A tryptophan on one of the target's helices lay at the heart of the modelled site, with an arginine one turn away and a phenylalanine in the following loop. The target was a DUF3828 domain-containing protein from Caenorhabditis brenneri, and the binder was a nanobody. All structures were computed, and each change in binding reflects a prediction about the variant's interface, not a measurement.

Target sequence: MHLQLLALLTIFIGSSGASISSKEAMKIAEKFQEELDNAIHEHTSHKLPIITDDFVYEDCVKYGSPKYEQARFLWIFYKFAPARGVLEARVDKDHLIYKVSYGGDGNVEMTLIAQEDGSWKLEKALMYEC

Starting nanobody: QVQLQESGGGLVQAGGSLRLSCAASGTLFSNSEMGWYRQAPGKERELVASIFSDGITFYADSVKGRFTISRDNAKNTVYLQMNSLKPEDTAVYYCAVLTVVVPPGLTLRMYWGQGTQVTVSS

Backbone model:
Amino acid sequence: MHLQLLALLTIFIGSSGASISSKEAMKIAEKFQEELDNAIHEHTSHKLPIITDDFVYEDCVKYGSPKYEQARFLWIFYKFAPARGVLEARVDKDHLIYKVSYGGDGNVEMTLIAQEDGSWKLEKALMYEC
Amino acid sequence: QVQLQESGGGLVQAGGSLRLSCAASGTLFSNSEMGWYRQAPGKERELVASIFSDGITFYADSVKGRFTISRDNAKNTVYLQMNSLKPEDTAVYYCAVLTVVVPPGLTLRMYWGQGTQVTVSS
């Protein structure tokens, strides 16, 4: 039995705030999306701890796009989770931006913000290419 | 097809009250958000209040505490109780339904009523 498994877990835990390759960004995005989908399906409240208090959701409904509350996001995505796949991801400083598909018009760009403890929270979700 | 019929608009004195109603027909809306938008002359249309099929509500800051949205799911009807009306509430009020279609994936459809005029005199 080797310490290599522990080293891999440490790498995932400690990668916040460092220069992150596109491949590493994809892995983080896929893990976050799985956690988000599980949280949405199991939620009994209108707020999730993995979503920031200043969270913004925008969809293709032009007159209703700005300043959607978290409740509208959760209500819509409760019906579509789990996602079909993360399409791409990148890191821009303390933000991780990734694109995910739920099928149909459900192409979403997620913006994550790094936390001091090395975790990520969802700061923005944008439906695009509607 | 979705059809929306608005009623309850009119002229009212400042401080007064109005109740708007909007009946949605054509399709069952268990997967819908119903709401009220308004457009004043020379301004963009804005969300006033919305209510989801599970009863969750959202209000614009300008109307919180004065307006109450409610929904009768059996009749697919949404109501807007407007109290303590101000001249700045003068606008055409539009009923809207956002329908979320699940298969084959996420699809959003927005349906609009024809609008009802609300005029609040000073």
């Amino acid at each position: 039995m080797h310490l290599q498994l522990l080293a891999l877990l440490t790498i995932f835990i400690g990668s916040s705030g460092a220069s992150i390759s596109s491949k590493e960004a994809m892995k983080i995005a896929e893990k976050f999306q799985e956690e988000l989908d599980n949280a949405i399906h199991e939620h009994t409240s209108h707020k999730l701890p993995i979503i920031t208090d200043d969270f913004v959701y925008e969809d293709c409904v032009k007159y209703g796009s700005p300043k959607y509350e978290q409740a509208r996001f959760l209500w819509i995505f409760y019906k579509f989770a789990p996602a079909r796949g993360v399409l791409e991801a990148r890191v821009d400083k303390d933000h991780l931006i990734y694109k995910v598909s739920y099928g149909g018009d459900g192409n979403v760009e997620m913006t994550l913000i790094a936390q001091e403890d090395g975790s990520w929270k969802l700061e923005k979700a944008l439906m695009y290419e509607c | 097809q979705v059809q929306l019929q608005e009623s309850g608009g009119g002229l009212v004195q400042a401080g007064g009250s109005l109740r708007l109603s909007c009946a949605a027909s054509g399709t069952l809306f268990s997967n819908s958000e119903m709401g009220w938008y308004r457009q004043a002359p020379g301004k963009e249309r804005e969300l006033v209040a919305s209510i989801f099929s599970d009863g969750i509500t959202f209000y614009a800051d300008s109307v919180k505490g004065r307006f109450t949205i409610s929904r009768d799911n059996a009749k697919n009807t949404v109501y807007l109780q407007m109290n303590s009306l101000k001249p700045e509430d003068t606008a055409v009020y539009y009923c809207a339904v956002l329908t979320v279609v699940v298969p084959p994936g996420l699809t959003l459809r927005m349906y609009w009523g024809q609008g009802t005029q609300v005029t609040v005199s000073s």

### Trial 1: L98W

Leu98, in the binder's CDR3, grazed target Val61, Arg72 and Ile76. Mutating it to tryptophan lowered the predicted affinity. The variant could not be placed reliably, but an indole may have been too bulky for this space.

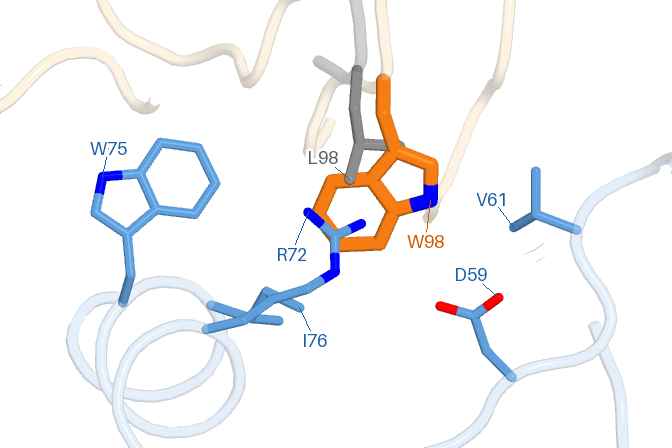
L98W near target Val61, Arg72 and Ile76, with the old side chain gray, the new one orange and target residues blue. In every panel, a dashed line is a polar contact in that particular model; the text counts only contacts that most of the models share.

### Trial 2: S32N/T107R

Ser32 in CDR1 brushed target Trp75, and Thr107 in CDR3 brushed Phe80 and Asp105. The S32N/T107R variant was predicted to bind about as strongly as the start and was not kept. Arg107 reached target Cys130, Asn32 still only skimmed Trp75, and binder Asn31 settled against that ring, all without evident benefit.

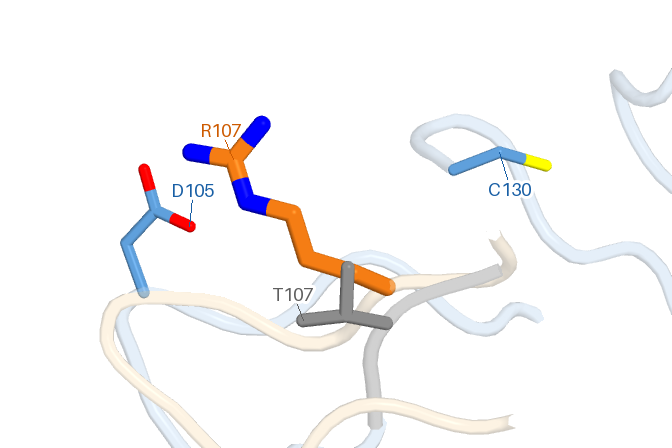
T107R with target Asp105 and Cys130.

### Trial 3: D54T/L98D

Asp54 in CDR2 lay at the edge of target Trp75, and Leu98 beside Val61, Arg72 and Ile76. The computed verdict on D54T/L98D was greatly reduced binding. No dependable complex emerged. Burying a carboxylate near aliphatic side chains was plausibly costly, although D54T may have contributed.

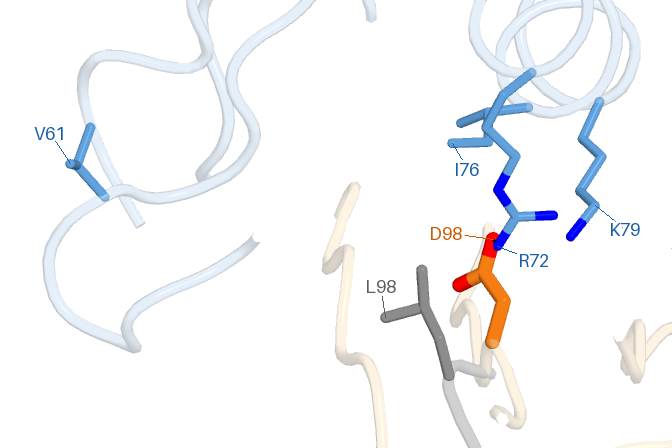
L98D with target Val61, Arg72, Ile76 and Lys79.

### Trial 4: E33D/F58N

Glu33 in CDR1 formed a salt bridge with target Arg72, and Phe58 in CDR2 rested on Glu69. In the prediction, the E33D/F58N form performed far worse than the running best. Its placement was uncertain. Aspartate, one methylene shorter, may have fallen short of the arginine, while asparagine gave up an aromatic surface.

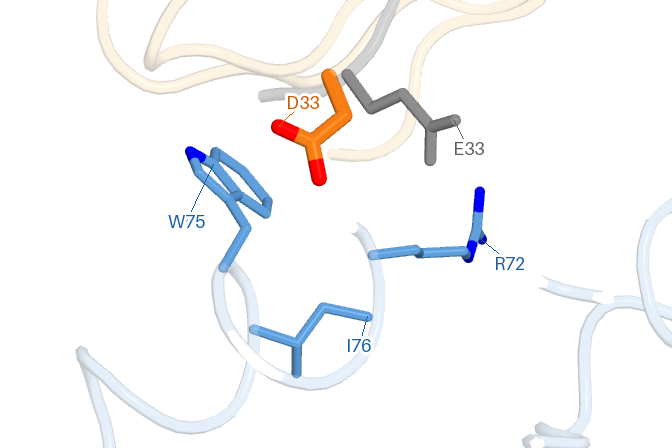
E33D laid onto the earlier design's pose, with target Arg72, Trp75 and Ile76.

### Trial 5: S30D/F52I

Ser30 in CDR1 just reached target Lys79, while Phe52 in CDR2 covered Ala71, Arg72 and Trp75. S30D/F52I left the predicted affinity about unchanged and was set aside. Asp30 made no salt bridge, and Ile52 retained only Trp75, suggesting that a smaller hydrophobic contact could suffice there.

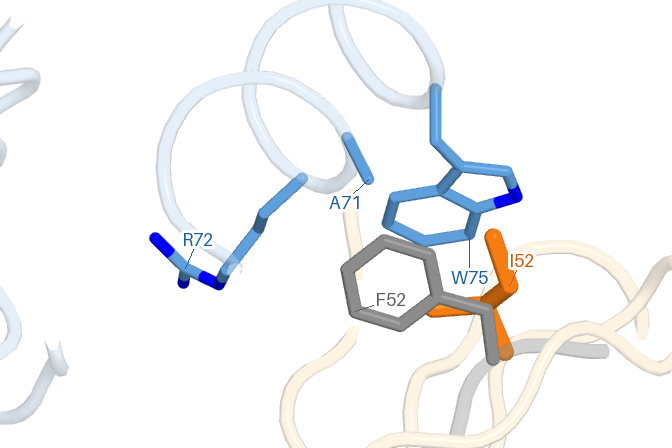
F52I with target Ala71, Arg72 and Trp75.

### Trial 6: L106Y

Leu106 in CDR3 nestled among target Phe77, Phe80, Gly106 and Met127, its backbone hydrogen-bonded to those of Gly103 and Asp105. The L106Y variant was expected to bind less strongly. It had no well-defined binding mode; a long, rigid phenol probably fitted this hollow poorly.

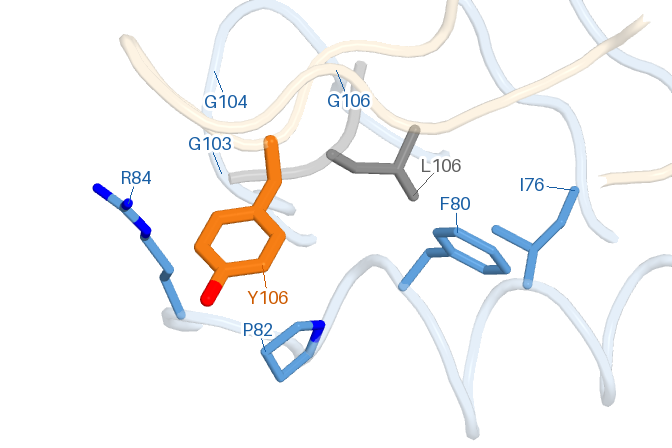
L106Y with target Phe80, Gly103 and Gly106.

### Trial 7: N31K/M110F

Asn31 in CDR1 hydrogen-bonded to target Lys79, and Met110 in CDR3 leaned on Val61. The modelled verdict on N31K/M110F was sharply reduced binding. Without a trustworthy structure, repulsion between lysines and crowding by the new ring both remained possible causes.

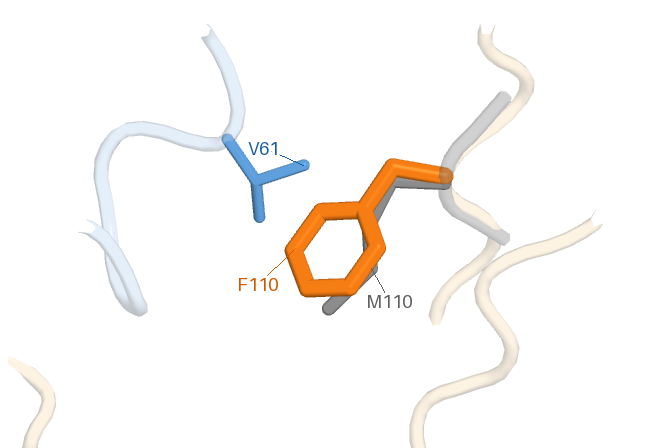
M110F laid onto the earlier design's pose, with target Val61.

### Trial 8: S53K/L106N

Ser53 in CDR2 lightly touched target Trp75, while Leu106 occupied the hollow by Phe80 and Met127. The S53K/L106N form was predicted to perform far worse than the running best. Its contacts could not be assigned. A polar amide likely suited the hollow badly, though the lysine's effect was not separated.

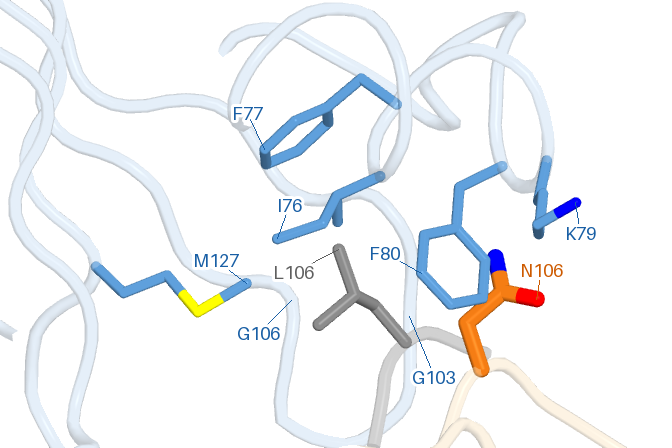
L106N laid onto the earlier design's pose, with target Phe77, Phe80 and Met127.

### Trial 9: S32N/E33D

Binder Ser32 bordered target Trp75, and Glu33 paired with Arg72. S32N/E33D lowered the computed affinity, leaving the start as the running best. No reliable arrangement was found. Because S32N had been tolerated in trial 2, the shortened acid was the likelier cause.

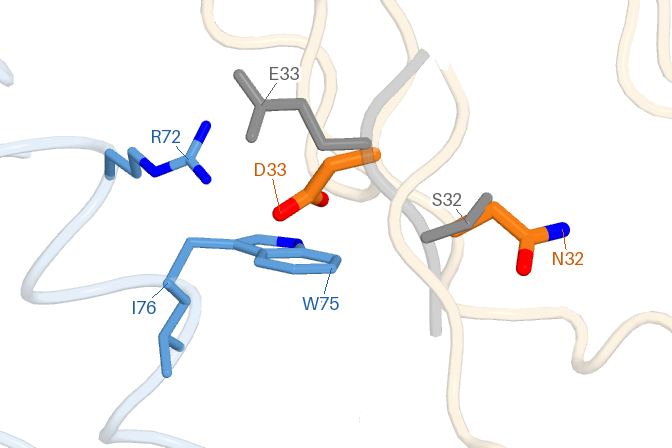
S32N/E33D laid onto the earlier design's pose, with target Arg72, Trp75 and Ile76.

### Trial 10: S32N/V102R

Ser32 made its glancing contact with target Trp75, and Val102 in CDR3 lay against Phe80. The S32N/V102R variant was predicted to bind more strongly and became the running best.

Arg102 kept the Phe80 contact and hydrogen-bonded to the backbone of target Ala81, whereas Asn32 stayed peripheral. Arginine's nonpolar stem and polar tip offered a plausible explanation, though it was not tested alone. Elsewhere, framework Asp61 formed a salt bridge with target Lys67, which also came near the like charge of binder Lys64.

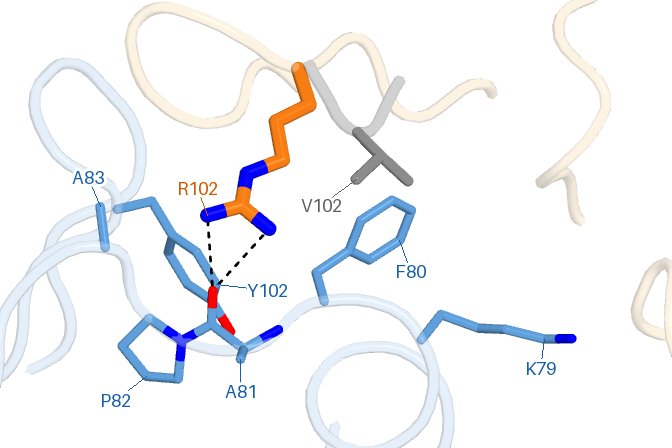
V102R with target Phe80, Ala81 and Tyr102.

### Trial 11: Y59G/L108Q

Tyr59 in CDR2 had no lasting target contact, while Leu108 in CDR3 pressed on target Asp59 and Met127. The predicted verdict on Y59G/L108Q was much weaker binding. The geometry was unresolved. Glutamine may have spoiled nonpolar packing, and glycine may have loosened the nanobody's own fold.

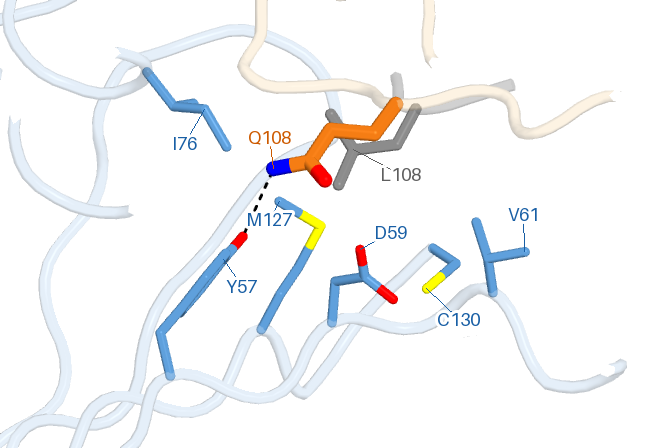
L108Q with target Asp59, Val61 and Met127.

### Trial 12: F52I/L106R

Binder Phe52 now lay on target Arg72 and Trp75, and Leu106 on Phe80, Tyr102 and Met127, with a backbone hydrogen bond to Asp105. As modelled, the F52I/L106R form performed far worse than the running best. It found no convincing placement. Since F52I had been tolerated earlier, suspicion fell on the charge introduced into the hydrophobic hollow.

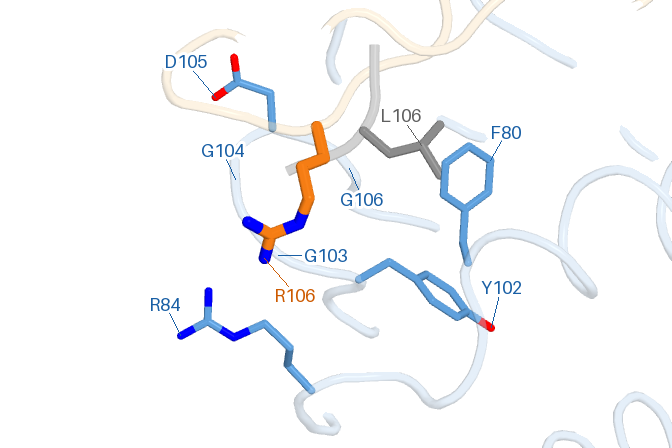
L106R with target Phe80, Arg84, Tyr102 and Asp105.

### Trial 13: T107K

Binder Thr107 only skimmed target Asp105. T107K raised the predicted affinity and was carried forward. Lys107 hydrogen-bonded to the backbone of target Glu129 and lay along Cys130, probably tethering CDR3 to the end of the target chain. Binder Leu106 gained a backbone hydrogen bond to target Asn107, while Arg102 approached the like-charged target Arg84. Arginine at position 107 had reached Cys130 without the Glu129 bond in trial 2, albeit in a different background.

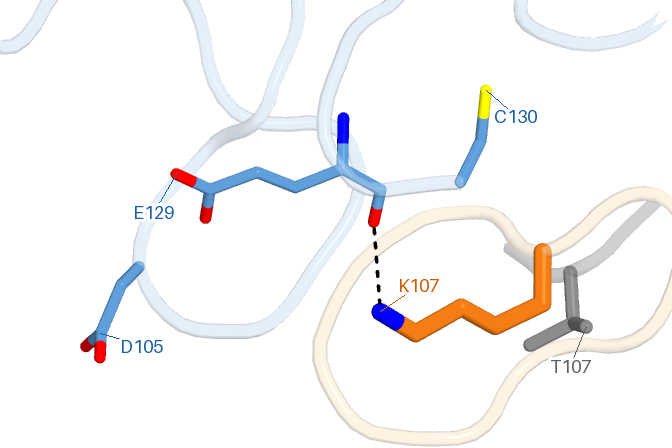
T107K with target Asp105, Glu129 and Cys130.

### Trial 14: V101R/P103A

Neither Val101 nor Pro103 in CDR3 touched the target consistently. The V101R/P103A variant was expected to bind more strongly, and both mutations were kept. Arg101 merely grazed target Phe80, and Ala103 made no steady contact. Binder Arg102 no longer sat near target Arg84, but Leu106 and Leu108 lost their packing against target Phe77 and Cys130, respectively. The contacts did not clearly explain the gain; the loop may have relaxed and relieved some repulsion.

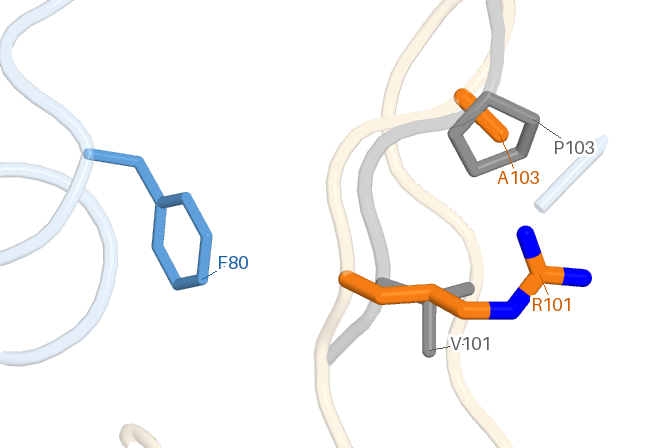
V101R/P103A with target Phe80.

### Trial 15: R102V/A103P

Binder Arg102 now hydrogen-bonded to the backbones of target Phe80 and Tyr102, while Ala103 had no steady partner. R102V/A103P restored both original residues, and the computed verdict was greatly reduced binding. Val102 rested on Phe80 without those bonds, Pro103 stayed clear, and a new salt bridge from binder Asp54 to target Lys79 did not compensate. Lost hydrogen bonds, a stiffer loop or both were probably responsible.

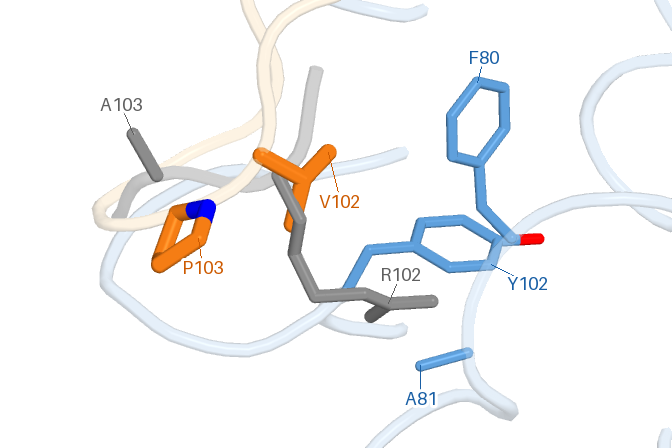
R102V/A103P with target Phe80, Ala81 and Tyr102.

### Trial 16: D54L

In the running best, binder Asp54 hydrogen-bonded to target Trp75. The D54L form was predicted to perform worse. Leu54 met target Tyr78 instead, and other contacts shifted. Binder Asn31 traded Trp75 for Lys79, Glu33 and Val100 gained packing, and Leu98 and Met110 both left target Val61. The hydrogen bond to the tryptophan may have helped keep the nanobody in register.

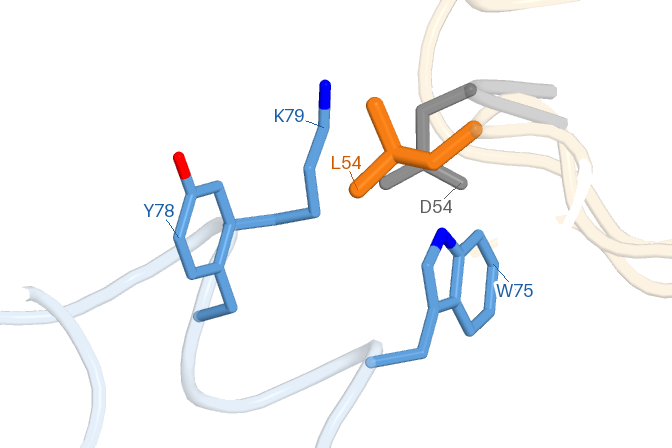
D54L with target Trp75, Tyr78 and Lys79.

### Trial 17: F52Y/P104E

Binder Phe52 covered target Arg72 and Trp75, and Pro104 in CDR3 brushed Gly103. F52Y/P104E lowered the predicted affinity steeply and was discarded. Tyr52 retained only Trp75, and Glu104 remained marginal. Binder Leu108 gained target Ile76, but Glu33, Phe58 and Leu98 lost packing against target Tyr68, Lys67 and Val61, respectively. Ile52 had also given up Arg72 without evident cost, so the added hydroxyl or the replacement of proline with an acid seemed a likelier cause.

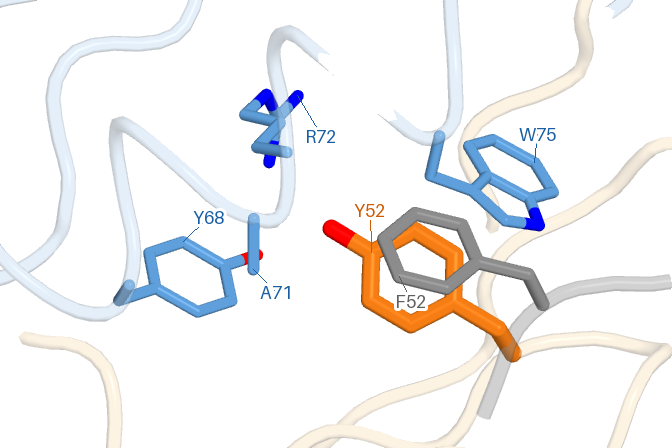
F52Y with target Tyr68, Ala71, Arg72 and Trp75.

### The resulting design

The best design came from trial 14 and carried S32N/V101R/V102R/P103A/T107K. It was predicted to bind far better than the start, with moderate confidence in the modelled interface.

Final nanobody: QVQLQESGGGLVQAGGSLRLSCAASGTLFSNNEMGWYRQAPGKERELVASIFSDGITFYADSVKGRFTISRDNAKNTVYLQMNSLKPEDTAVYYCAVLTVRRAPGLKLRMYWGQGTQVTVSS

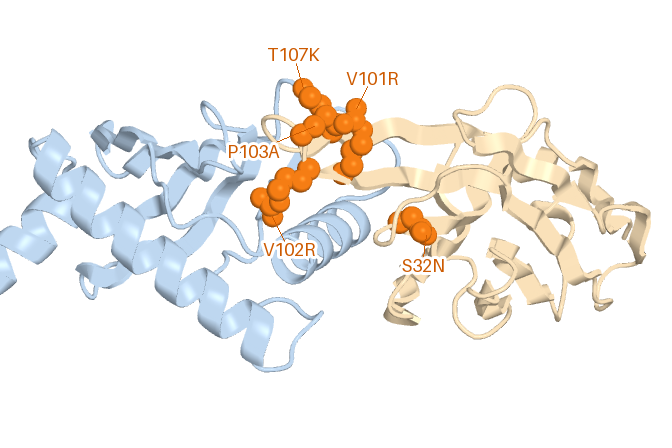
The final complex, with the target pale blue, the binder pale orange and side chains that differ from the start as orange spheres.

The predictions favored a binder that combined compact hydrophobic side chains with well-placed polar ones. In CDR3, they favored leucine at 106 against target Phe80, Tyr102 and Met127, at 108 against Met127, and at 98 against Val61. Along the target helix, they favored the full reach of glutamate at binder position 33 for Arg72, a nonpolar side chain at 52 against Trp75, and aspartate at 54 to hydrogen-bond with that ring. Predicted gains accompanied long, basic side chains that reached the target backbone, Arg102 and Lys107, as well as the paired Arg101 and Ala103.

The predictions disfavored bulky aromatic, polar or charged replacements for the leucines where these were tried, along with a shorter acid at 33 and leucine at 54. Many of these preferences rested on paired mutations; the firmest, each isolated by a single change, were for Leu98, Leu106, Asp54 and Lys107.